User: The target is a response regulatory domain-containing protein from the Parcubacteria group, possibly a single domain of it: MTNEQKRVFIVEDDEHLAKVYAVKFSQEGIATSFAGTGEGAVSRIAAEKPDLIILDLMIPRKDGFTVLEEIKKDPSLATIPVLILSNLGQSSDKKRALDLGASDYMVKIEHSVQEVFDKAKSYLGK

The starting binder is a nanobody, numbered sequentially along its chain: QVQLQESGGGLVQAGDSLRLSCTTSGSISSIVATGWFRQAPGEEREFGASILTGGEIEYADSVKGRFTISRDNAKNTVYLQMNSLKAEDTAVYYCAAFVLNTRGGGSITPYWGQGTQVTVSS

Predicted complex (target, then binder):
Amino acid sequence: MTNEQKRVFIVEDDEHLAKVYAVKFSQEGIATSFAGTGEGAVSRIAAEKPDLIILDLMIPRKDGFTVLEEIKKDPSLATIPVLILSNLGQSSDKKRALDLGASDYMVKIEHSVQEVFDKAKSYLGK
Amino acid sequence: QVQLQESGGGLVQAGDSLRLSCTTSGSISSIVATGWFRQAPGEEREFGASILTGGEIEYADSVKGRFTISRDNAKNTVYLQMNSLKAEDTAVYYCAAFVLNTRGGGSITPYWGQGTQVTVSS
Repeated sequence: MTNEQKRVFIVEDDEHLAKVYAVKFSQEGIATSFAGTGEGAVSRIAAEKPDLIILDLMIPRKDGFTVLEEIKKDPSLATIPVLILSNLGQSSDKKRALDLGASDYMVKIEHSVQEVFDKAKSYLGK
Repeated sequence: QVQLQESGGGLVQAGDSLRLSCTTSGSISSIVATGWFRQAPGEEREFGASILTGGEIEYADSVKGRFTISRDNAKNTVYLQMNSLKAEDTAVYYCAAFVLNTRGGGSITPYWGQGTQVTVSS
């Protein structure tokens, strides 16, 4: 039973928003971890080996594009899907993230919490 | 560390009622939500109902109106009252406690009971 436990790692500096997603995921039996900065996020991801990463590009202390790049350059982490959830809505930001290996890109103002949650579940095999 | 114990499962007829109990012990002050999930043979575990420490309650559509979750804080126990049971409700029912850990920026991790079998015959 416990070997079916899914984990989502959320990199988001808005603590309130991160907790809203954590509550939604917990109601589906999914564990969550969260980091409020890019600094140290990759080392925690490497230690925890989550099934999905939700990454805000606009985070303090380390550029979200740099975090994404580091994840995708590490062979042990590169297969973990990364869903970008960011206020950056320009096509060039989206193209850059996808070119770096992001699995999907969602602009925060364009999507409800429920829409983001449903998209995330699709990457967890739900 | 949190320990959970479910009880109250059994074999019943369609239309009957059953009440499940989930008692938590150990480091329970960090629990932020407790919920009931179920797993039918050959299926993935699915959400049934949950209650947050603040009292907010949510139900899956398939059980809404028939199941009621409640909590007795004095006994550290969460109940699932299941009314108007259907054959489709046959499953192993699991209690889960969701524990907040604030180290390293934070995490919420579910801890699961061993499950209790509910079988509804037609």

Where does it sit?

Reply: The structures and binding outcomes here are all computed, not measured. The binder's CDR3 runs along a target strand, with backbone hydrogen bonds from Gly106 to the target's Phe34 and from Ile108 to its Thr32. Beside this, the binder's Phe98 and framework residues Phe37, Phe47 and Trp112 cover a helix end and turn, target Ser26 to Gly29.

User: The first candidate changes the binder's Thr34 to Ile, Glu56 to Asp and Gly106 to Pro. Thr34 in CDR1 and Glu56 in CDR2 have no steady partners, while Gly106 bonds through its backbone to the target's Phe34 and Arg44. How does it fare?

Reply: It is strongly favored by the calculation and becomes the running best, with all three edits. Pro106 keeps those bonds and rests its ring against target Phe34, while Ile34 and Asp56 still make no steady contact. Proline may also stiffen the loop, but its contribution isn't isolated.

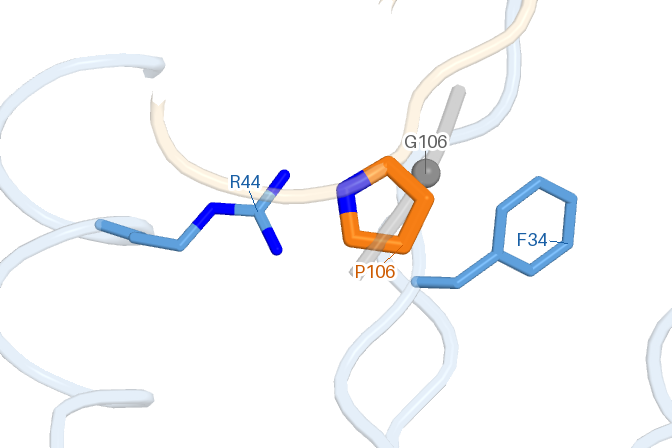
Gly106 to Pro beside target Phe34 and Arg44, with the old side chain gray, the new one orange and the target's residues blue. In every panel, a dashed line is a polar contact in that particular model; the text counts only contacts that most of the models share.

User: What about Glu58 to Phe, in CDR2? The glutamate only grazes target Gln27.

Reply: This is expected to be a stronger binder, so Phe58 joins the running best. The ring lies against Val23 on the target helix, a nonpolar surface that probably suits it better than a charged group.

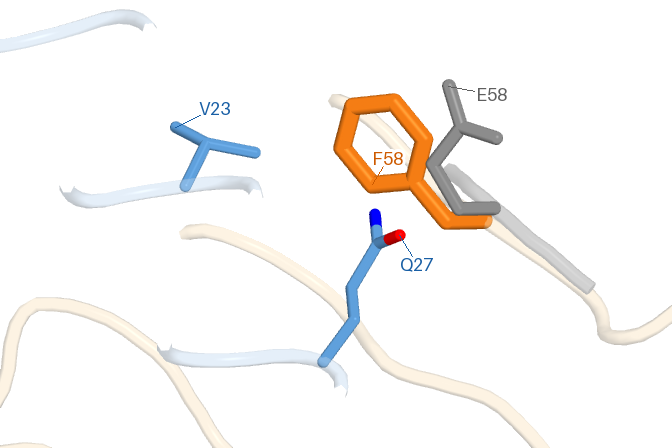
Glu58 to Phe, with target Val23 and Gln27.

User: And Phe58 to Trp, enlarging that ring on Val23?

Reply: It underperforms badly in silico. Trp58 reaches target Val20, Val23, Lys24, Gln27 and Val113, but the binder shifts. Despite new contacts along the helix, its Phe37 and Phe98 leave target Gly29, and Gly104 loses its bond to target Arg44. The larger ring seems to pull the binder out of its seat.

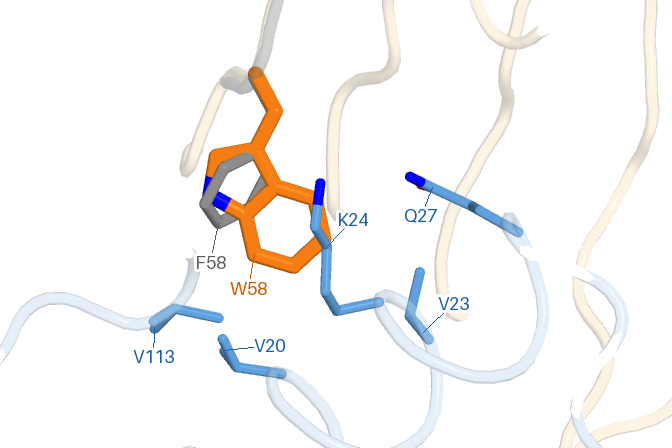
Phe58 to Trp near target Val20, Val23, Lys24, Gln27 and Val113, with the old binder laid onto the new pose.

User: Back on the running best, take Gly105 to Gln, Pro106 to Trp and Thr109 to Glu, all in CDR3. Gly105 brushes target Arg44, Pro106 holds Phe34 and Arg44, and Thr109 skims Arg7 and Ala31.

Reply: That candidate is much less likely to bind, by the model. Gln105 hydrogen-bonds to the target's Gly36 and Arg44, Trp106 reaches Glu15, Ala18 and Lys19 while keeping Phe34, and Glu109 forms a salt bridge with Arg7. However, the backbone bonds from positions 104 and 106 to Arg44 vanish, and Ile108 leaves target Phe34. The original loop fit may matter more than the added contacts.

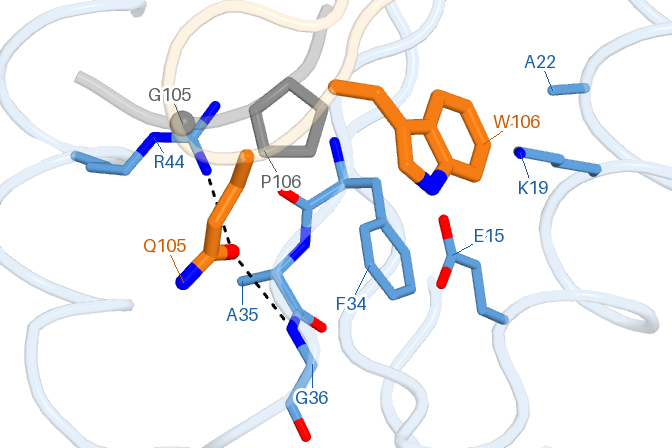
Pro106 to Trp and Gly105 to Gln, with target Glu15, Lys19, Ala22, Phe34, Ala35, Gly36 and Arg44.

User: What does Gly105 to Leu do alone, at that light contact with Arg44?

Reply: It is heavily disfavored by the calculation, which finds no reliable placement for the binder. The loop may need glycine's small size or its unusual backbone freedom.

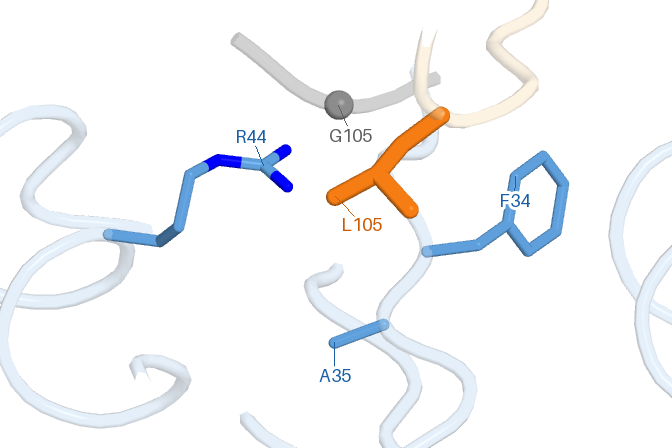
Gly105 to Leu, with target Phe34, Ala35 and Arg44.

User: Next come Phe58 to Pro, Pro106 to Leu and Pro110 to Val. The old residues meet target Val23, Phe34 with Arg44, and Gln5 with Ala31, respectively.

Reply: Expect a far weaker binder, with no settled pose. Losing both prolines could loosen CDR3, and the ring on Val23 goes too, so the cause can't be assigned to one edit.

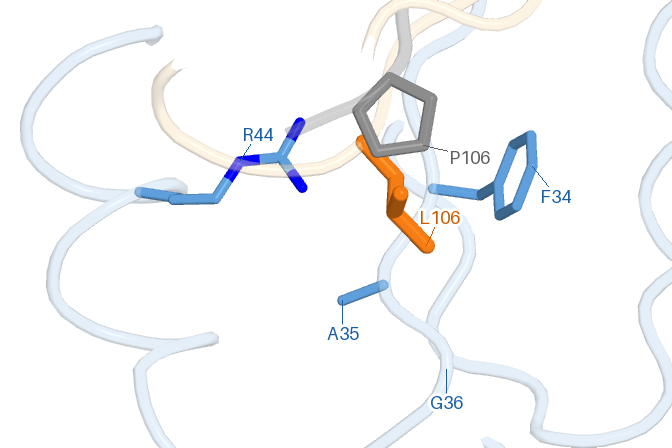
Pro106 to Leu, with target Phe34, Ala35, Gly36 and Arg44.

User: How about just Pro106 to Ala, at the contact with target Phe34 and Arg44?

Reply: It underperforms by a wide margin in silico and cannot be placed with confidence. Alanine could in principle make the same backbone bonds, so proline's ring probably matters, through its fit against Phe34 or the loop shape it sets.

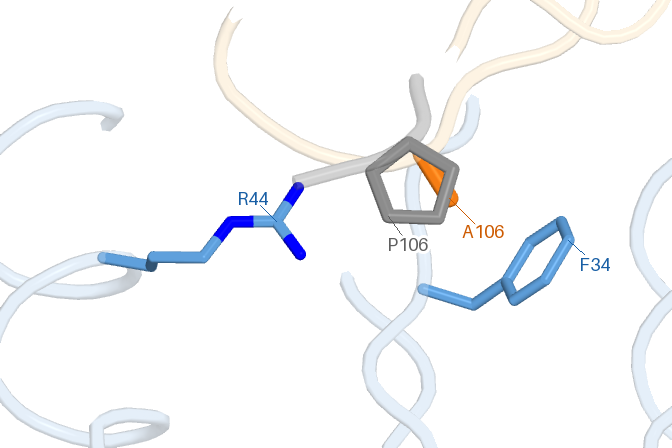
Pro106 to Ala, with target Phe34 and Arg44.

User: Consider Phe58 to Gln, Ile108 to Thr and Pro110 to Ser. Phe58 covers target Val23, Ile108 bonds to Thr32 and leans on Phe34, and Pro110 meets Gln5 and Ala31.

Reply: By the model, binding is far less likely, and no dependable pose emerges. Each edit makes a nonpolar contact residue more polar, which plausibly buries less greasy surface.

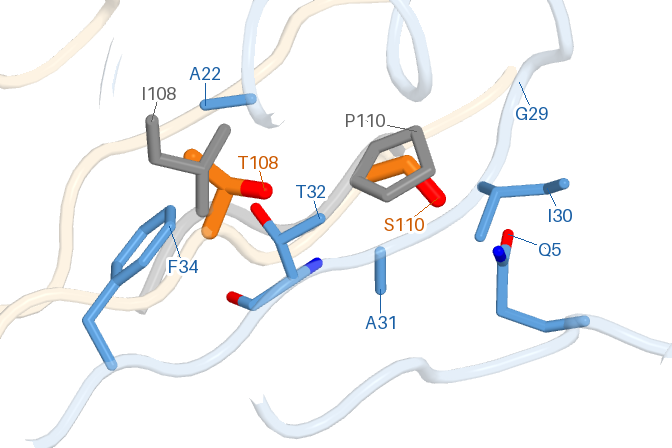
Ile108 to Thr and Pro110 to Ser laid onto the earlier design's pose, with target Gln5, Ala22, Gly29, Ile30, Ala31, Thr32 and Phe34.

User: What of Ser107 to Gly? The serine lies against target Ser33.

Reply: The calculation rates it about level, and the running best keeps Ser107. Glycine makes only glancing contact with target Thr32, Ser33 and Phe34, suggesting that the serine side chain adds little.

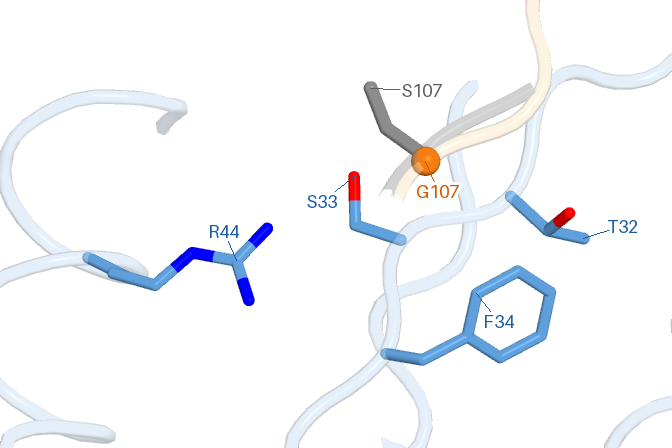
Ser107 to Gly, with target Thr32, Ser33, Phe34 and Arg44.

User: Suppose the binder's Ile34 goes back to Thr, with Phe98 to Met and Pro106 to Tyr. Ile34 has no steady partner, Phe98 covers target Ser26 and Gly29, and Pro106 sits on target Phe34.

Reply: The calculation strongly disfavors this and gives no trustworthy pose. Flexible methionine may cover the helix end less well than a flat ring, though losing the proline could be enough.

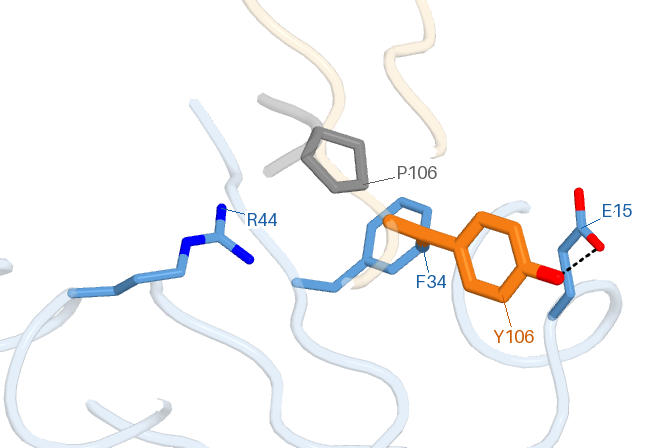
Pro106 to Tyr, with target Glu15, Phe34 and Arg44.

User: Now Phe58 to Trp, Gly104 to Glu and Ser107 to Leu. They start on target Val23, Arg44 and Ser33, in that order.

Reply: A much weaker binder is expected, in a different pose. Trp58 again spreads over the helix and Val113, while Leu107 meets target Ala22 and takes a backbone bond to Thr32, previously Ile108's partner. Glu104 finds no steady contact, despite a charge that might suit Arg44. The loop appears to have slipped along the strand.

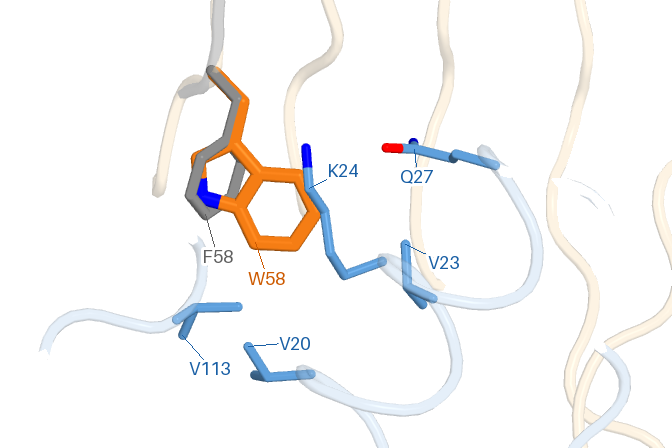
Phe58 to Trp near target Val20, Val23, Lys24, Gln27 and Val113, with the old binder laid onto the new pose.

User: What if Ser107 to Leu comes with Phe58 to Tyr and Phe98 to Ile? That alters the contacts with target Ser33, Val23, and Ser26 with Gly29.

Reply: In silico it underperforms severely, leaving its position uncertain. Leucine may crowd the strand, or isoleucine may fit the helix end poorly; tyrosine can't be judged separately.

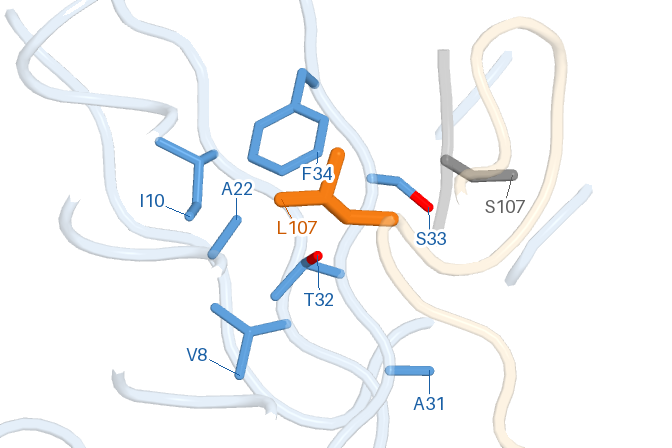
Ser107 to Leu laid onto the earlier design's pose, with target Val8, Ile10, Ala22, Ala31, Thr32, Ser33 and Phe34.

User: And Gly105 to Tyr alone, where glycine skims target Arg44?

Reply: It is far less likely to bind, by the model, and has no reliable pose. An aromatic fares like leucine here, supporting the idea that this part of the loop needs glycine.

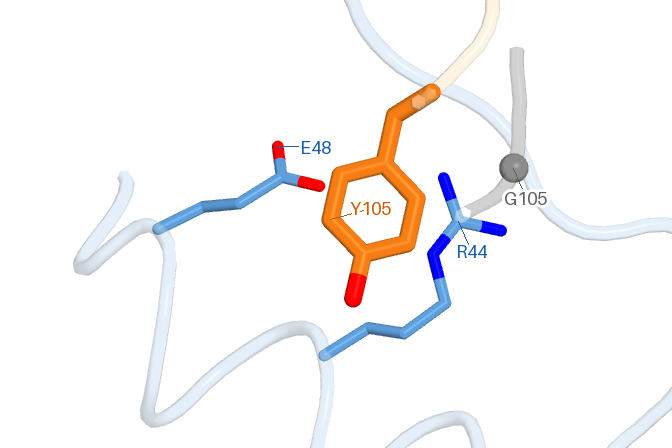
Gly105 to Tyr, with target Arg44 and Glu48.

User: Another candidate has binder Ile34 to Thr, Phe98 to Arg and Pro106 to Tyr. Again, the first has no steady contact, the second covers target Ser26 and Gly29, and the third holds Phe34 and Arg44.

Reply: It is sharply disfavored by the calculation, with no clear placement. Arginine may be costly to bury, but the methionine version fares similarly, so the shared edits could account for both.

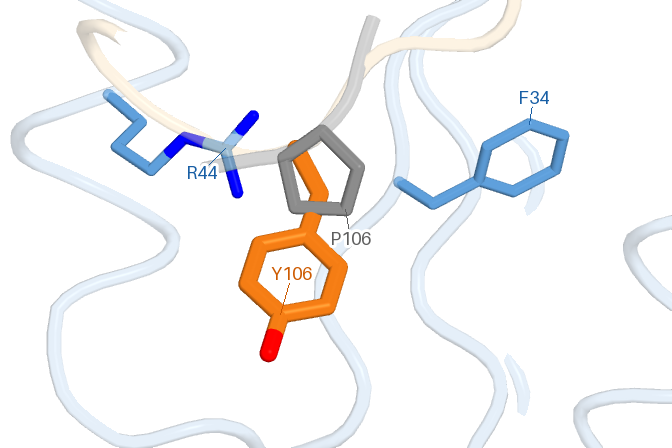
Pro106 to Tyr, with target Phe34 and Arg44.

User: How does Phe58 to Leu do against target Val23?

Reply: It is expected to be a weaker binder, though the drop is smaller than with tryptophan. Leu58 only brushes Val23 and Gln27. Being nonpolar seems insufficient without phenylalanine's reach.

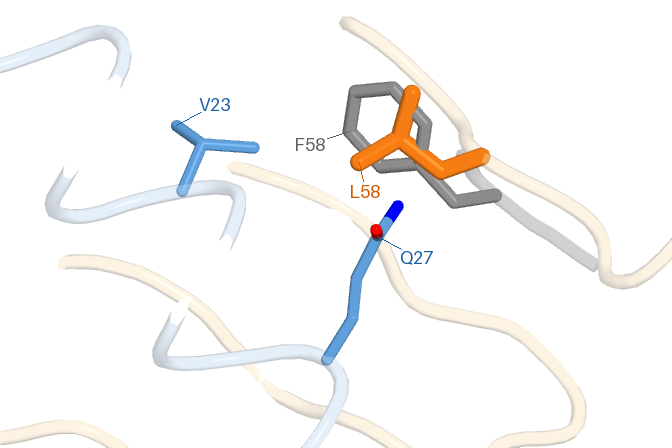
Phe58 to Leu, with target Val23 and Gln27.

User: Take Phe58 to Ser, Pro106 to Tyr and Ile108 to Gln. The first touches target Val23, and the other two both lean on Phe34.

Reply: This greatly underperforms in silico, and the binder finds no consistent seat. The likely cost is disturbing both nonpolar patches at once.

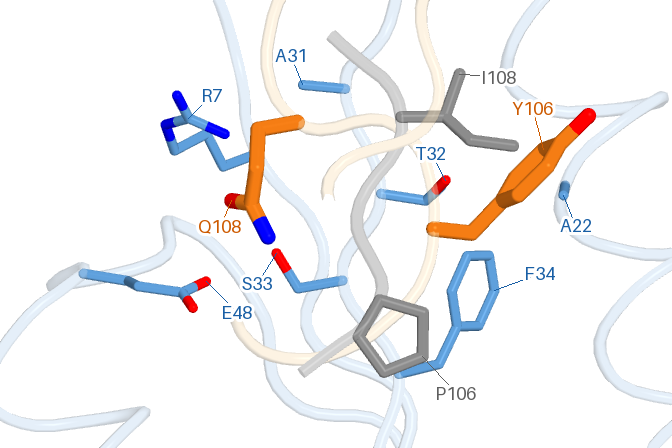
Pro106 to Tyr and Ile108 to Gln laid onto the earlier design's pose, with target Arg7, Ala22, Ala31, Thr32, Ser33, Phe34 and Glu48.

User: What about Gly104 to Asn, Ser107 to Phe and Thr109 to Ser? Gly104 bonds to target Arg44, Ser107 meets Ser33, and Thr109 grazes Arg7 and Ala31.

Reply: The model makes binding much less likely and offers no firm pose. Added bulk at 104 or 107 may keep the loop off the strand, but neither is tested alone.

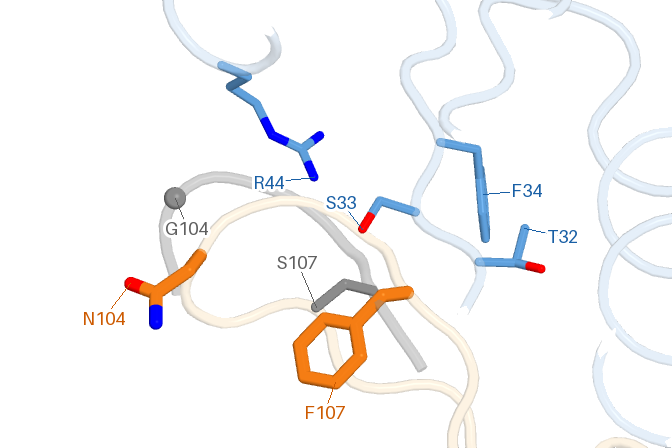
Ser107 to Phe and Gly104 to Asn, with target Thr32, Ser33, Phe34 and Arg44.

User: And Phe58 to Trp, Pro106 to Tyr and Ser107 to Glu, at the contacts with target Val23, Phe34 and Ser33?

Reply: It is expected to be a far weaker binder, without a credible pose. Tryptophan at 58 and loss of Pro106 are each costly alone, so glutamate's role remains unclear.

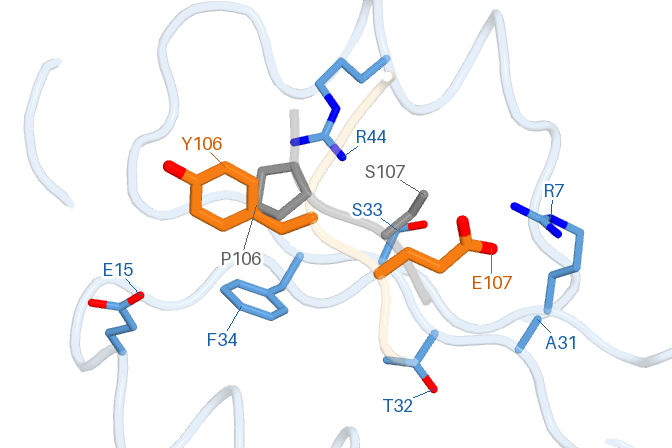
Pro106 to Tyr and Ser107 to Glu, with target Arg7, Glu15, Ala31, Thr32, Ser33, Phe34 and Arg44.

User: Which design is best overall?

Reply: The second candidate, carrying Thr34 to Ile, Glu56 to Asp, Glu58 to Phe and Gly106 to Pro. The calculation strongly favors it over the start, with moderate confidence in its interface: QVQLQESGGGLVQAGDSLRLSCTTSGSISSIVAIGWFRQAPGEEREFGASILTGGDIFYADSVKGRFTISRDNAKNTVYLQMNSLKAEDTAVYYCAAFVLNTRGGPSITPYWGQGTQVTVSS

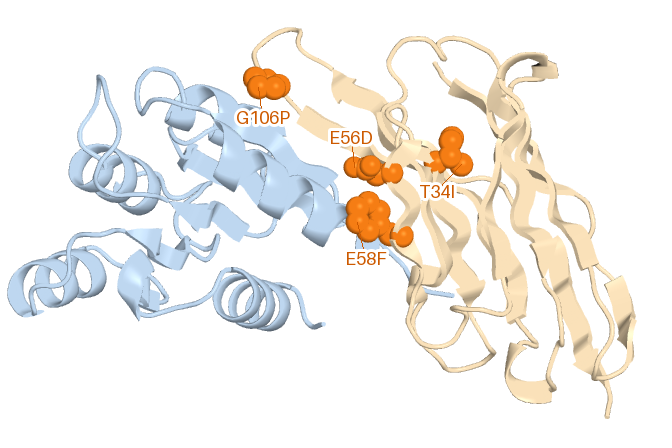
The whole final complex, with the target pale blue, the binder pale orange and side chains that differ from the start as orange spheres.

User: What does this target want from a binder?

Reply: The predictions favor a CDR3 that hydrogen-bonds through its backbone to target Thr32, Phe34 and Arg44, with glycine at 105, proline at 106 and a small residue at 107. On target Val23 they favor phenylalanine at 58, where leucine seems too short and tryptophan too large.

The binder's Gly104, Ile108, Pro110 and Phe98 also carry the modelled interface, though they are changed only in combinations. Its framework Phe37, Phe47 and Trp112 cover the target around Gln27 and Gly29, with Arg45 against target Asn3, and are untested.

The predictions argue against bulky side chains from 104 to 107, polar replacements at the nonpolar contacts, and extra contacts that cost the binder its original seat.